Client: My target is an SbsA Ig-like domain-containing protein from Brevibacillus, possibly just one domain of it.

Target sequence: MKRLVQSLLAVTLMFSLTLNSNSVSAKSEKEELGVPNQFLDDEQLEENDAKFKSEYQLDSTYISDDLISYPKPGDVFVSVSNPIIAQTDVPTNIQPALTFPVPITFDNDPSTVVSLYKVEGKSPVSGKLEIRNNTLYIRPDKTLESNTKYAIEIDKGAIVSTIDSTKSIDKYLLQFVTSNNEAPVVIDVKPYGEETKVDVDAVITIKYDRKVISGTKKFLLMNDNGAKVPATFTVSNDTVTIQPKAPLKNNVEYYIDVAQGAVKDTSGNESYKYFSLFSTGTPSGGWDDLEFGDLSTEVE

Starting 80-residue minibinder: MKKKFEDLTKEELKEIAESLKHNSRTAEQRVVAKGLIKKLKEIRKSGGSEEYEEVKKELEKFAKETKNEMLESILKFIEP

In silico complex, binder last:
């Protein structure tokens, strides 16, 4: 298969002398931040980070008749990132969370990496990678430098769909700027991001990397029709619990907004803005509804 | 080469719906995206070029506000 062929090509570059327990060593390397084979240069990073120059880039891409180059159902792409693209004031202890619309796993090619690095000087950050269902967590070993621009790069092919092994991530880039401070950082959420078939009796939990107390800003639970969902919000130790006051409606997409400052640590450092989502049952309302299966309305 | 909205395939329409969610990072932004999908479905069933023209303006504004460069590009190639 295409992915296996790429893995074979990459393995020729690995140090295999220490791989008597090959699966264990390969897994450990995939669960660590790596160094890109080739860093993007400053011009490429600047172009990505700046507001998209739509007219210029469109001119450079007008040649293709299939210009609609957008995610397809089942594709492996980042649908939600925390931090978001070009976010500033990111806590120095950030653990980035990249959520995909499908469940994911690492590829088997040891040369395809996930990396985090300081943009100035291209200084790699060491840390661990953890996949939980649809989310790749990046867990730096040490706090990041204050007021510093970082880049996350994911090599093409490094993240693969568990549903369809022919689908993998394209080259991915995310940049952000840290603040002066550490703050409470989300390290897990339940239901997990993009989870479907969630029971209507679900209780939402958000786990932070430290003890938290209530802040001055709010959590919001909202359905996909824009109605706020009544819920109680409780904070205990490192966990926020969002208990809906009534069973959720089935076949509905729900959104979780955590405003900046919704919680704080015991030193008063406020949480950053966080977003997640999940669905009860199998919601309708996308283009995959049967209404579009009958494009016969075009005839009428 | 540009396409008319009425000539989009079911798969292309599904891909536009997914692109509306890209870079939507708040509950409010996700609700707006869902509403735009609903409007496009309604226009496809019964609307004309004037109705798409109006929704296209909303789509362009939303793509800009969410910094969704992919959707901005897509919208330039779809005509009423």
């Amino acid at each position: 298969m295409k992915r296996l062929v790429q893995s074979l090509l990459a393995v020729t570059l690995m140090f295999s002398l220490t791989l008597n327990s090959n699966s264990v060593s390969a897994k450990s390397e995939k669960e660590e931040l790596g160094v890109p084979n080739q860093f993007l240069d400053d011009e490429q990073l600047e172009e990505n980070d700046a507001k998209f120059k739509s007219e210029y880039q469109l001119d450079s891409t007008y040649i293709s008749d299939d210009l609609i180059s957008y995610p397809k159902p089942g594709d492996v792409f980042v649908s939600v990132s925390n931090p978001i693209i070009a976010q500033t004031d990111v806590p120095t202890n950030i653990q980035p969370a990249l959520t995909f619309p499908v469940p994911i796993t690492f590829d088997n090619d040891p040369s395809t990496v996930v990396s985090l690095y300081k943009v100035e000087g291209k200084s790699p950050v060491s840390g661990k990678l953890e996949i939980r269902n649809n989310t790749l967590y990046i867990r730096p070993d040490k706090t990041l430098e204050s007021n510093t621009k970082y880049a996350i790069e994911i090599d093409k092919g490094a993240i693969v769909s568990t549903i369809d092994s022919t689908k993998s991530i394209d080259k991915y880039l995310l940049q952000f700027v840290t603040s002066n401070n550490e703050a409470p950082v989300v390290i897990d959420v339940k239901p997990y991001g993009e989870e479907t078939k969630v029971d209507v009796d679900a209780v939402i939990t958000i786990k932070y990397d430290r003890k938290v107390i209530s802040g001055t800003k709010k959590f919001l639970l909202m359905n996909d029709n824009g109605a706020k969902v009544p819920a109680t919000f409780t904070v205990s130790n490192d966990t926020v619990t969002i208990q809906p006051k009534a069973p959720l409606k089935n076949n509905v997409e729900y959104y979780i907004d955590v405003a900046q400052g919704a919680v704080k640590d015991t030193s008063g450092n406020e949480s950053y803005k966080y977003f997640s989502l999940f669905s009860t049952g199998t919601p309708s309302g996308g283009w995959d509804d049967l209404e579009f299966g009958d494009l016969s309305t075009e005839v009428e | 080469m540009k396409k008319k909205f009425e000539d989009l395939t079911k798969e292309e329409l599904k891909e536009i719906a997914e692109s509306l969610k890209h870079n939507s990072r708040t509950a409010e932004q996700r609700v707006v995206a869902k509403g735009l999908i609903k409007k496009l479905k309604e226009i496809r069933k019964s609307g004309g070029s004037e109705e798409y023209e109006e929704v296209k303006k909303e789509l362009e504004k939303f793509a800009k506000e969410t910094k969704n460069e992919m959707l901005e590009s897509i919208l330039k190639f779809i005509e009423p």

Where does the binder sit?

Consultant: Its helix 2 lies against target M222, Y255, F275, W287 and F292, with acidic D224 and E253 alongside. Helices 1 and 4 reach the target loop around Y70. Nothing here is measured: every structure and every effect on binding is a model's prediction. Each step mutates the best design so far, the parent.

Client: What does R30Y do in helix 2?

Consultant: It underperforms in silico, so R30 stays. The arginine rests against target Y255 and F275, whereas the tyrosine variant cannot be placed reliably. A long, flexible cation may suit those aromatic faces better than a rigid ring does.

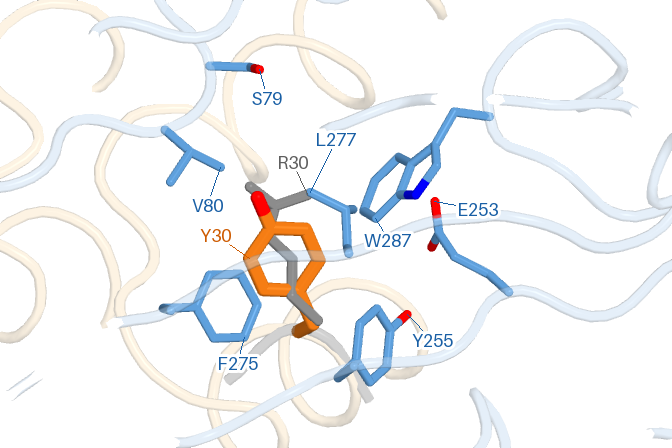
R30Y near target Y255, F275 and W287, with the old side chain gray, the new one orange and target residues blue. Dashes in these pictures mark polar contacts in a single prediction; the discussion ignores those that don't recur across predictions.

Client: And E28Y, in the same helix?

Consultant: It comes out level with the parent and is not kept. The glutamate has no consistent partner, while tyrosine reaches target F275. The binder shifts, bringing its V32 to target Y56 and its L40 to target F292, but added contacts need not mean a better design.

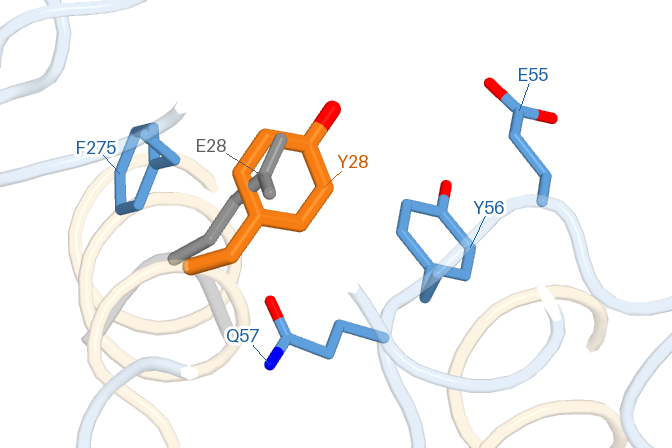
E28Y near target Y56 and F275, with the old binder overlaid on the new pose.

Client: What about E18N in helix 1 with R25S in the following loop?

Consultant: The modelled interface improves, making this the parent. N18 meets target P71, where glutamate had no lasting contact. S25 still touches target I84 and adds a backbone hydrogen bond to target K273. As the binder shifts, its L20, K21 and R30 engage target W287, F77 and S79, respectively. Shorter, neutral side chains may let it settle closer, though neither mutation can be credited alone.

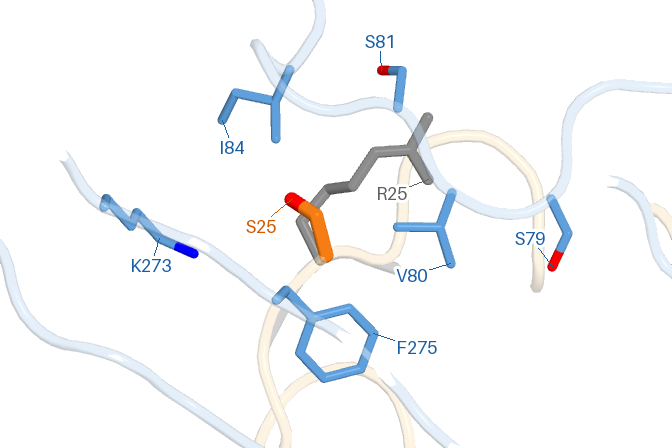
R25S beside target I84, K273 and F275.

Client: How does the loop mutation S24I fare?

Consultant: The modelled interface deteriorates, and serine stays. Serine only grazes target F275; isoleucine lies against it and forms a backbone hydrogen bond with target S79. However, binder R30 loses its hold on both, despite gaining a salt bridge to target E253. Displacing that arginine may cost more than the loop gains.

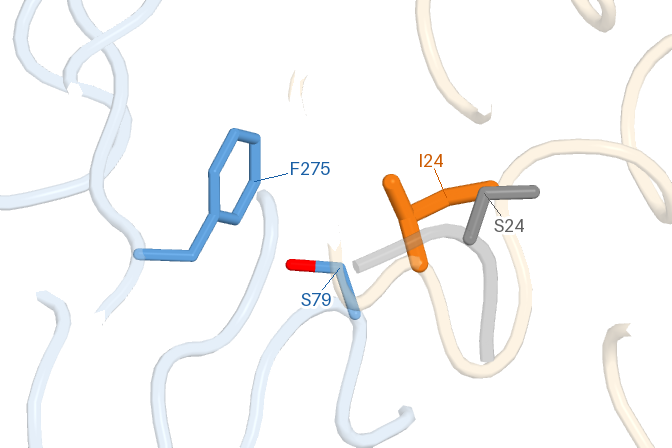
S24I with target S79 and F275.

Client: Suppose helix 2 takes K34W and R44M?

Consultant: That pair underperforms badly in silico and is dropped. In the parent, K34 forms salt bridges with target D224 and E253 and leans on target W287, while R44 has no regular partner. The variant has no dependable pose. Losing the lysine's charge is a plausible cause, but this step does not isolate it.

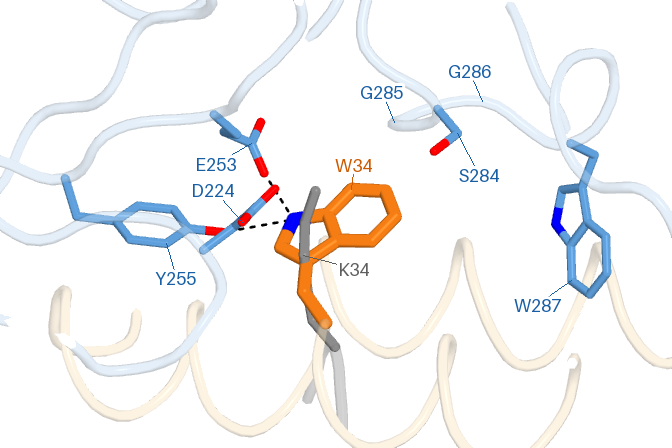
K34W near target D224, E253 and W287.

Client: What happens with K14A in helix 1 and T26I in the loop?

Consultant: The modelled interface deteriorates sharply, so neither is kept. Beforehand, K14 touches target L290, and T26 skims target D257, K273 and F275. Afterwards the binder's placement is uncertain. Alanine may remove useful packing, or isoleucine may crowd the loop.

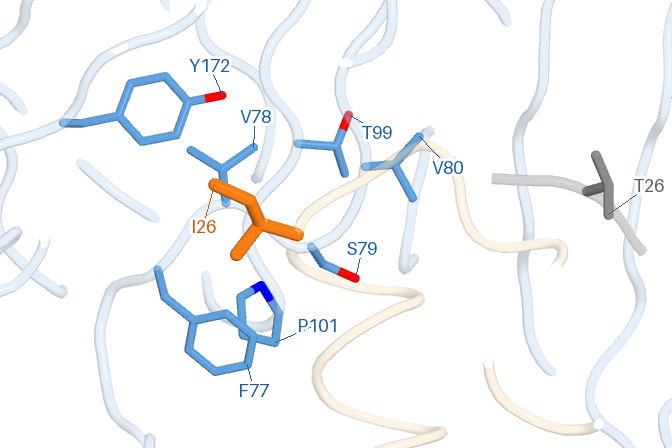
T26I overlaid on the parent's pose, near target F77, V78 and S79.

Client: And E15I in helix 1 with V31I in helix 2?

Consultant: The prediction is essentially unchanged, and the parent stands. Position 15 trades target Y70, P71 and a salt bridge with K72 for target I68. I31 keeps target G226 and Y255 but loses D224 and N225. The binder's loop gains backbone hydrogen bonds while its A27 and R30 lose hydrogen bonds, so the effects may cancel.

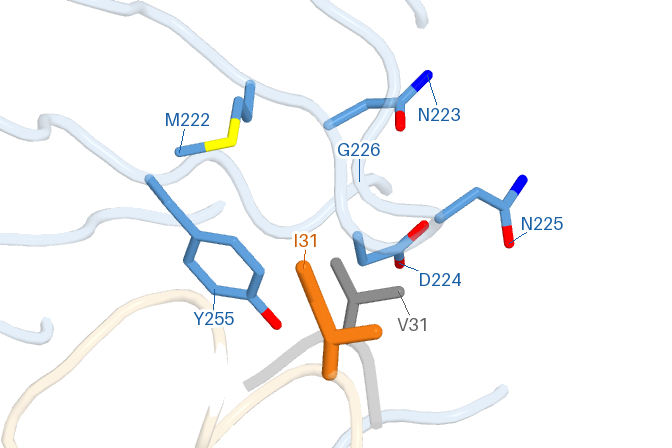
V31I among target M222, G226 and Y255.

Client: What does reversing a helix 1 charge with K10E do?

Consultant: It makes no clear difference in silico and is set aside. Lysine has no stable contact, while glutamate reaches target F292. In the shifted pose, binder V31 gains target M222, but binder K41 leaves target E291.

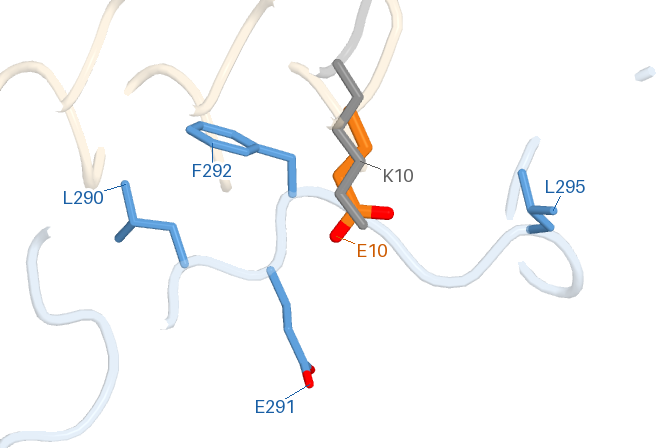
K10E near target L290, E291 and F292.

Client: How about T26Y by itself?

Consultant: It underperforms by a wide margin in silico, so threonine remains. Its light contacts with target D257, K273 and F275 give way to an unresolved pose. Both tyrosine and the earlier isoleucine are larger and more hydrophobic, which suggests this loop position needs something small and polar.

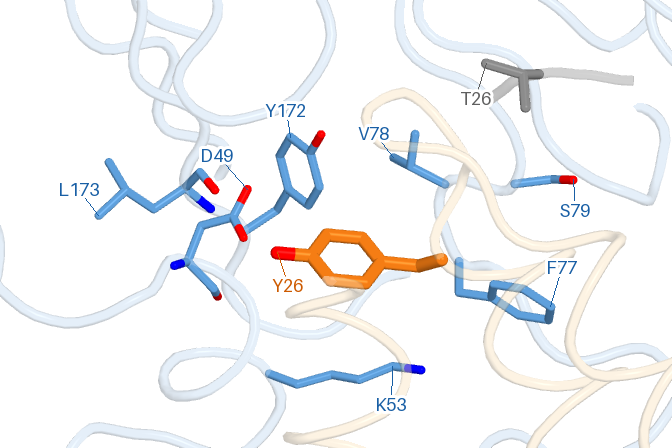
T26Y overlaid on the parent's pose, near target F77, S79 and Y172.

Client: What comes of K10Q with F77Y in the binder's helix 4?

Consultant: The modelled interface holds level, and the parent is retained. Unlike lysine, Q10 hydrogen-bonds to the backbone of target F292 and G293, and helix 1 gains salt bridges to target K72 and E291. Binder Y77, though, loses the phenylalanine's contact with target I63, perhaps offsetting those gains.

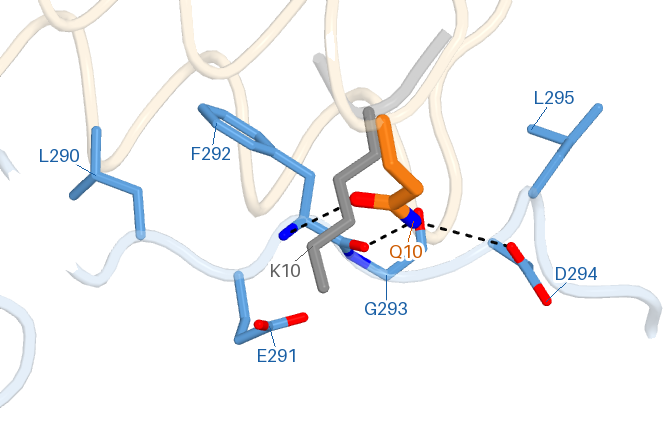
K10Q beside target F292 and G293.

Client: And E69K with M70Y, both in helix 4?

Consultant: The modelled interface deteriorates severely, and both are discarded. Reversing the charge at 69 removes a salt bridge to target K51. Position 70 moves from target P71 to W287 as the binder adopts a different pose. Either charge repulsion or the ring's bulk could drive that rearrangement.

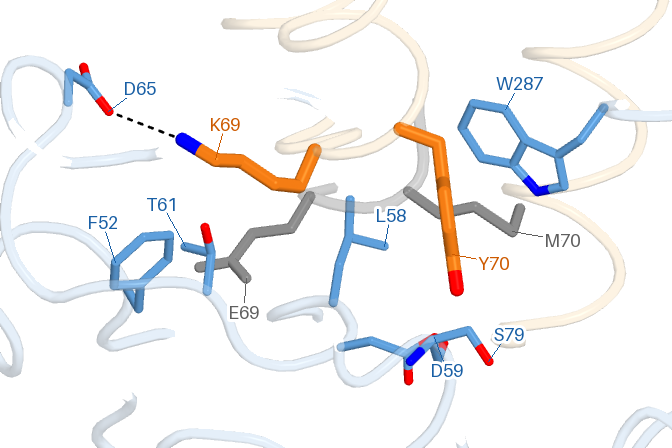
E69K and M70Y with target F52, L58 and W287, the old binder overlaid on the new pose.

Client: What does S19D do in helix 1?

Consultant: It underperforms the parent in silico and is rejected. Serine sits against target P71, but aspartate finds no steady partner. The binder shifts, and its L20 and K21 lose target W287 and F77. A charge is probably costly to bury against proline's nonpolar ring.

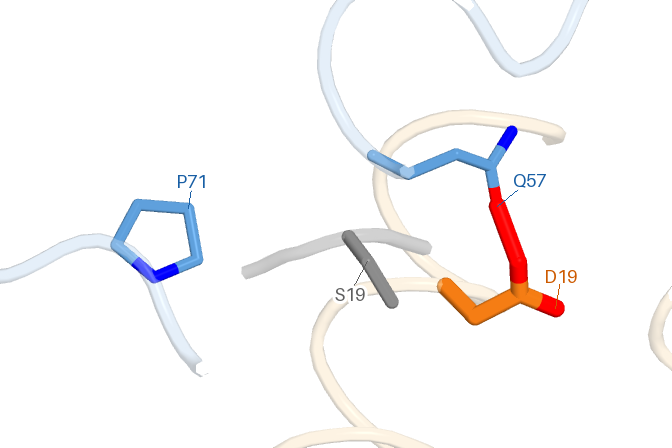
S19D near target Q57 and P71.

Client: What about E12L and L20K, also in helix 1?

Consultant: Together they fall far behind in silico, leaving the parent in place. E12 only brushes target I68, while L20 rests on target W287; the variant yields no trustworthy pose. Putting a charge at that hydrophobic contact may be responsible, though the mutations are not separated.

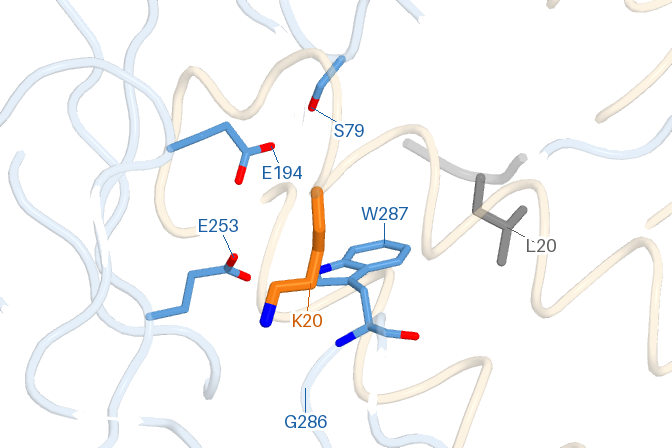
L20K overlaid on the parent's pose, near target E194, E253 and W287.

Client: How does H22M in the loop fare?

Consultant: It outperforms the parent in silico and replaces it. Histidine hardly reaches target V78, whereas methionine nestles against target P71 and F77. Its flexible, nonpolar chain seems to fit those rings. Binder K67 and I74 also pick up target I85 and I68, respectively.

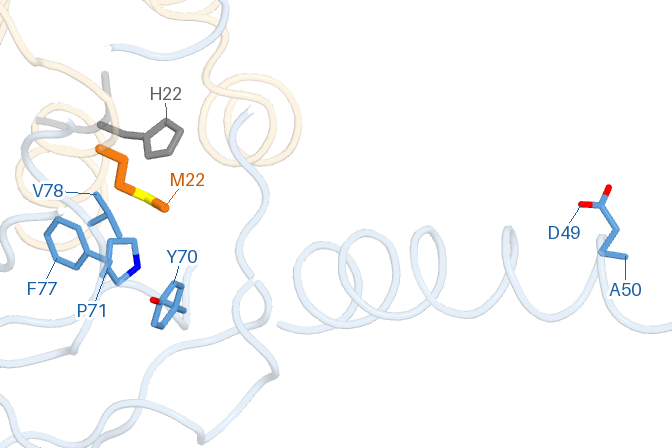
H22M among target P71, F77 and V78.

Client: And L13F in helix 1 with R30V in helix 2?

Consultant: The modelled interface deteriorates greatly, so neither carries forward. L13 has only a glancing contact with target L290. R30 hydrogen-bonds to the target's S79 backbone, pairs with its E194, and lies against its Y255, F275 and W287. The variant cannot be positioned with confidence. Valine lacks arginine's reach and charge, and the R30Y result also points to this position, but L13F may contribute.

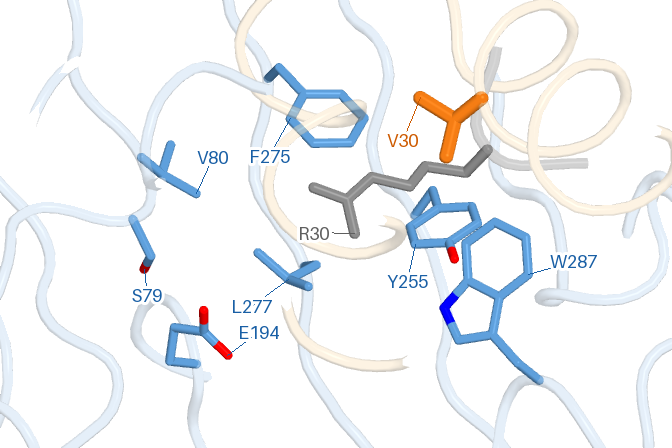
R30V among target S79, E194, Y255 and F275.

Client: What happens when helix 1 takes K10E with E15V?

Consultant: The modelled interface improves, and both are kept. Position 10 stays at the fringe of target L290 and E291, now also skimming F292 and G293. V15 settles on target Y70, replacing glutamate's contacts with target I68, S69, P71 and K72. Binder E12 gains target L67, and binder K14 and A17 gain target F292, while binder N18 and I74 give up packing against target P71 and I68. Helix 1 may be better seated. K10E alone was neutral on an earlier parent, as was the pair containing E15I, so the credit remains uncertain.

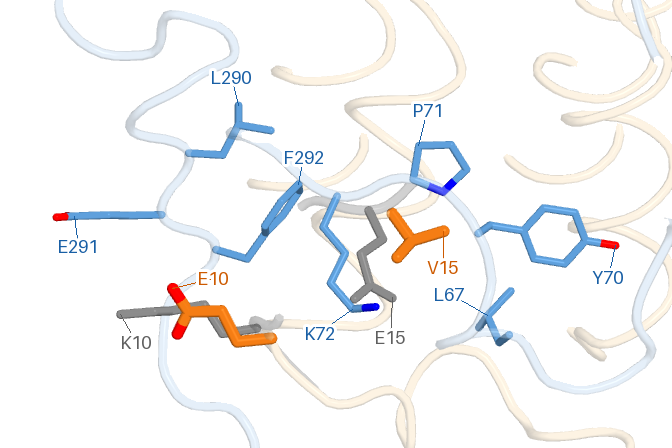
E15V and K10E with target Y70, K72, L290 and F292.

Client: Which design is best overall?

Consultant: The one carrying K10E, E15V, E18N, H22M and R25S. It far outperforms the start in silico, with a confidently predicted interface.

Final sequence: MKKKFEDLTEEELKVIANSLKMNSSTAEQRVVAKGLIKKLKEIRKSGGSEEYEEVKKELEKFAKETKNEMLESILKFIEP

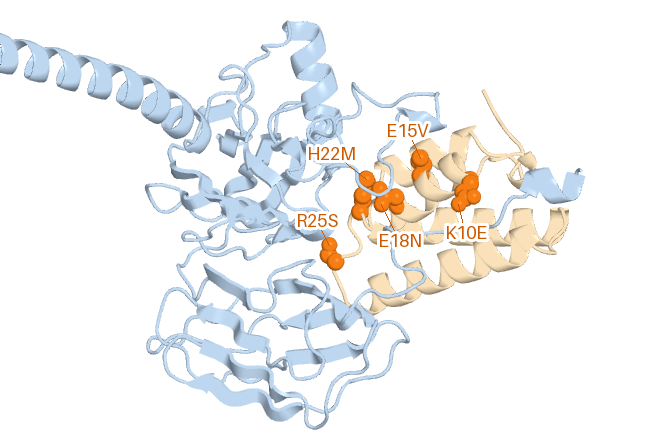
The whole final complex, with the target pale blue, the binder pale orange and side chains that differ from the start as orange spheres.

Client: So what does this target want from a binder?

Consultant: The predictions favor long cationic side chains on helix 2: R30 between target S79, Y255 and F275, and K34 beside target D224 and E253. Around them they favor nonpolar packing, with binder A27 and V31 on target Y255, binder L20 and I37 on target W287, and binder L13, A17 and L40 on target F292.

Along the target's Y70 to F77 stretch, they favor binder M22 and M70 for packing, with V15 and the hydrogen-bonding N18 supported only as members of pairs. The binder's loop does best with small polar residues at 24 to 26.

They disfavor replacing R30, adding bulk at 24 or 26, and placing aspartate at 19. Paired mutations also suggest avoiding a charge at 20, losing K34, or changing E69 and M70 together. A new contact is best judged by what it displaces elsewhere.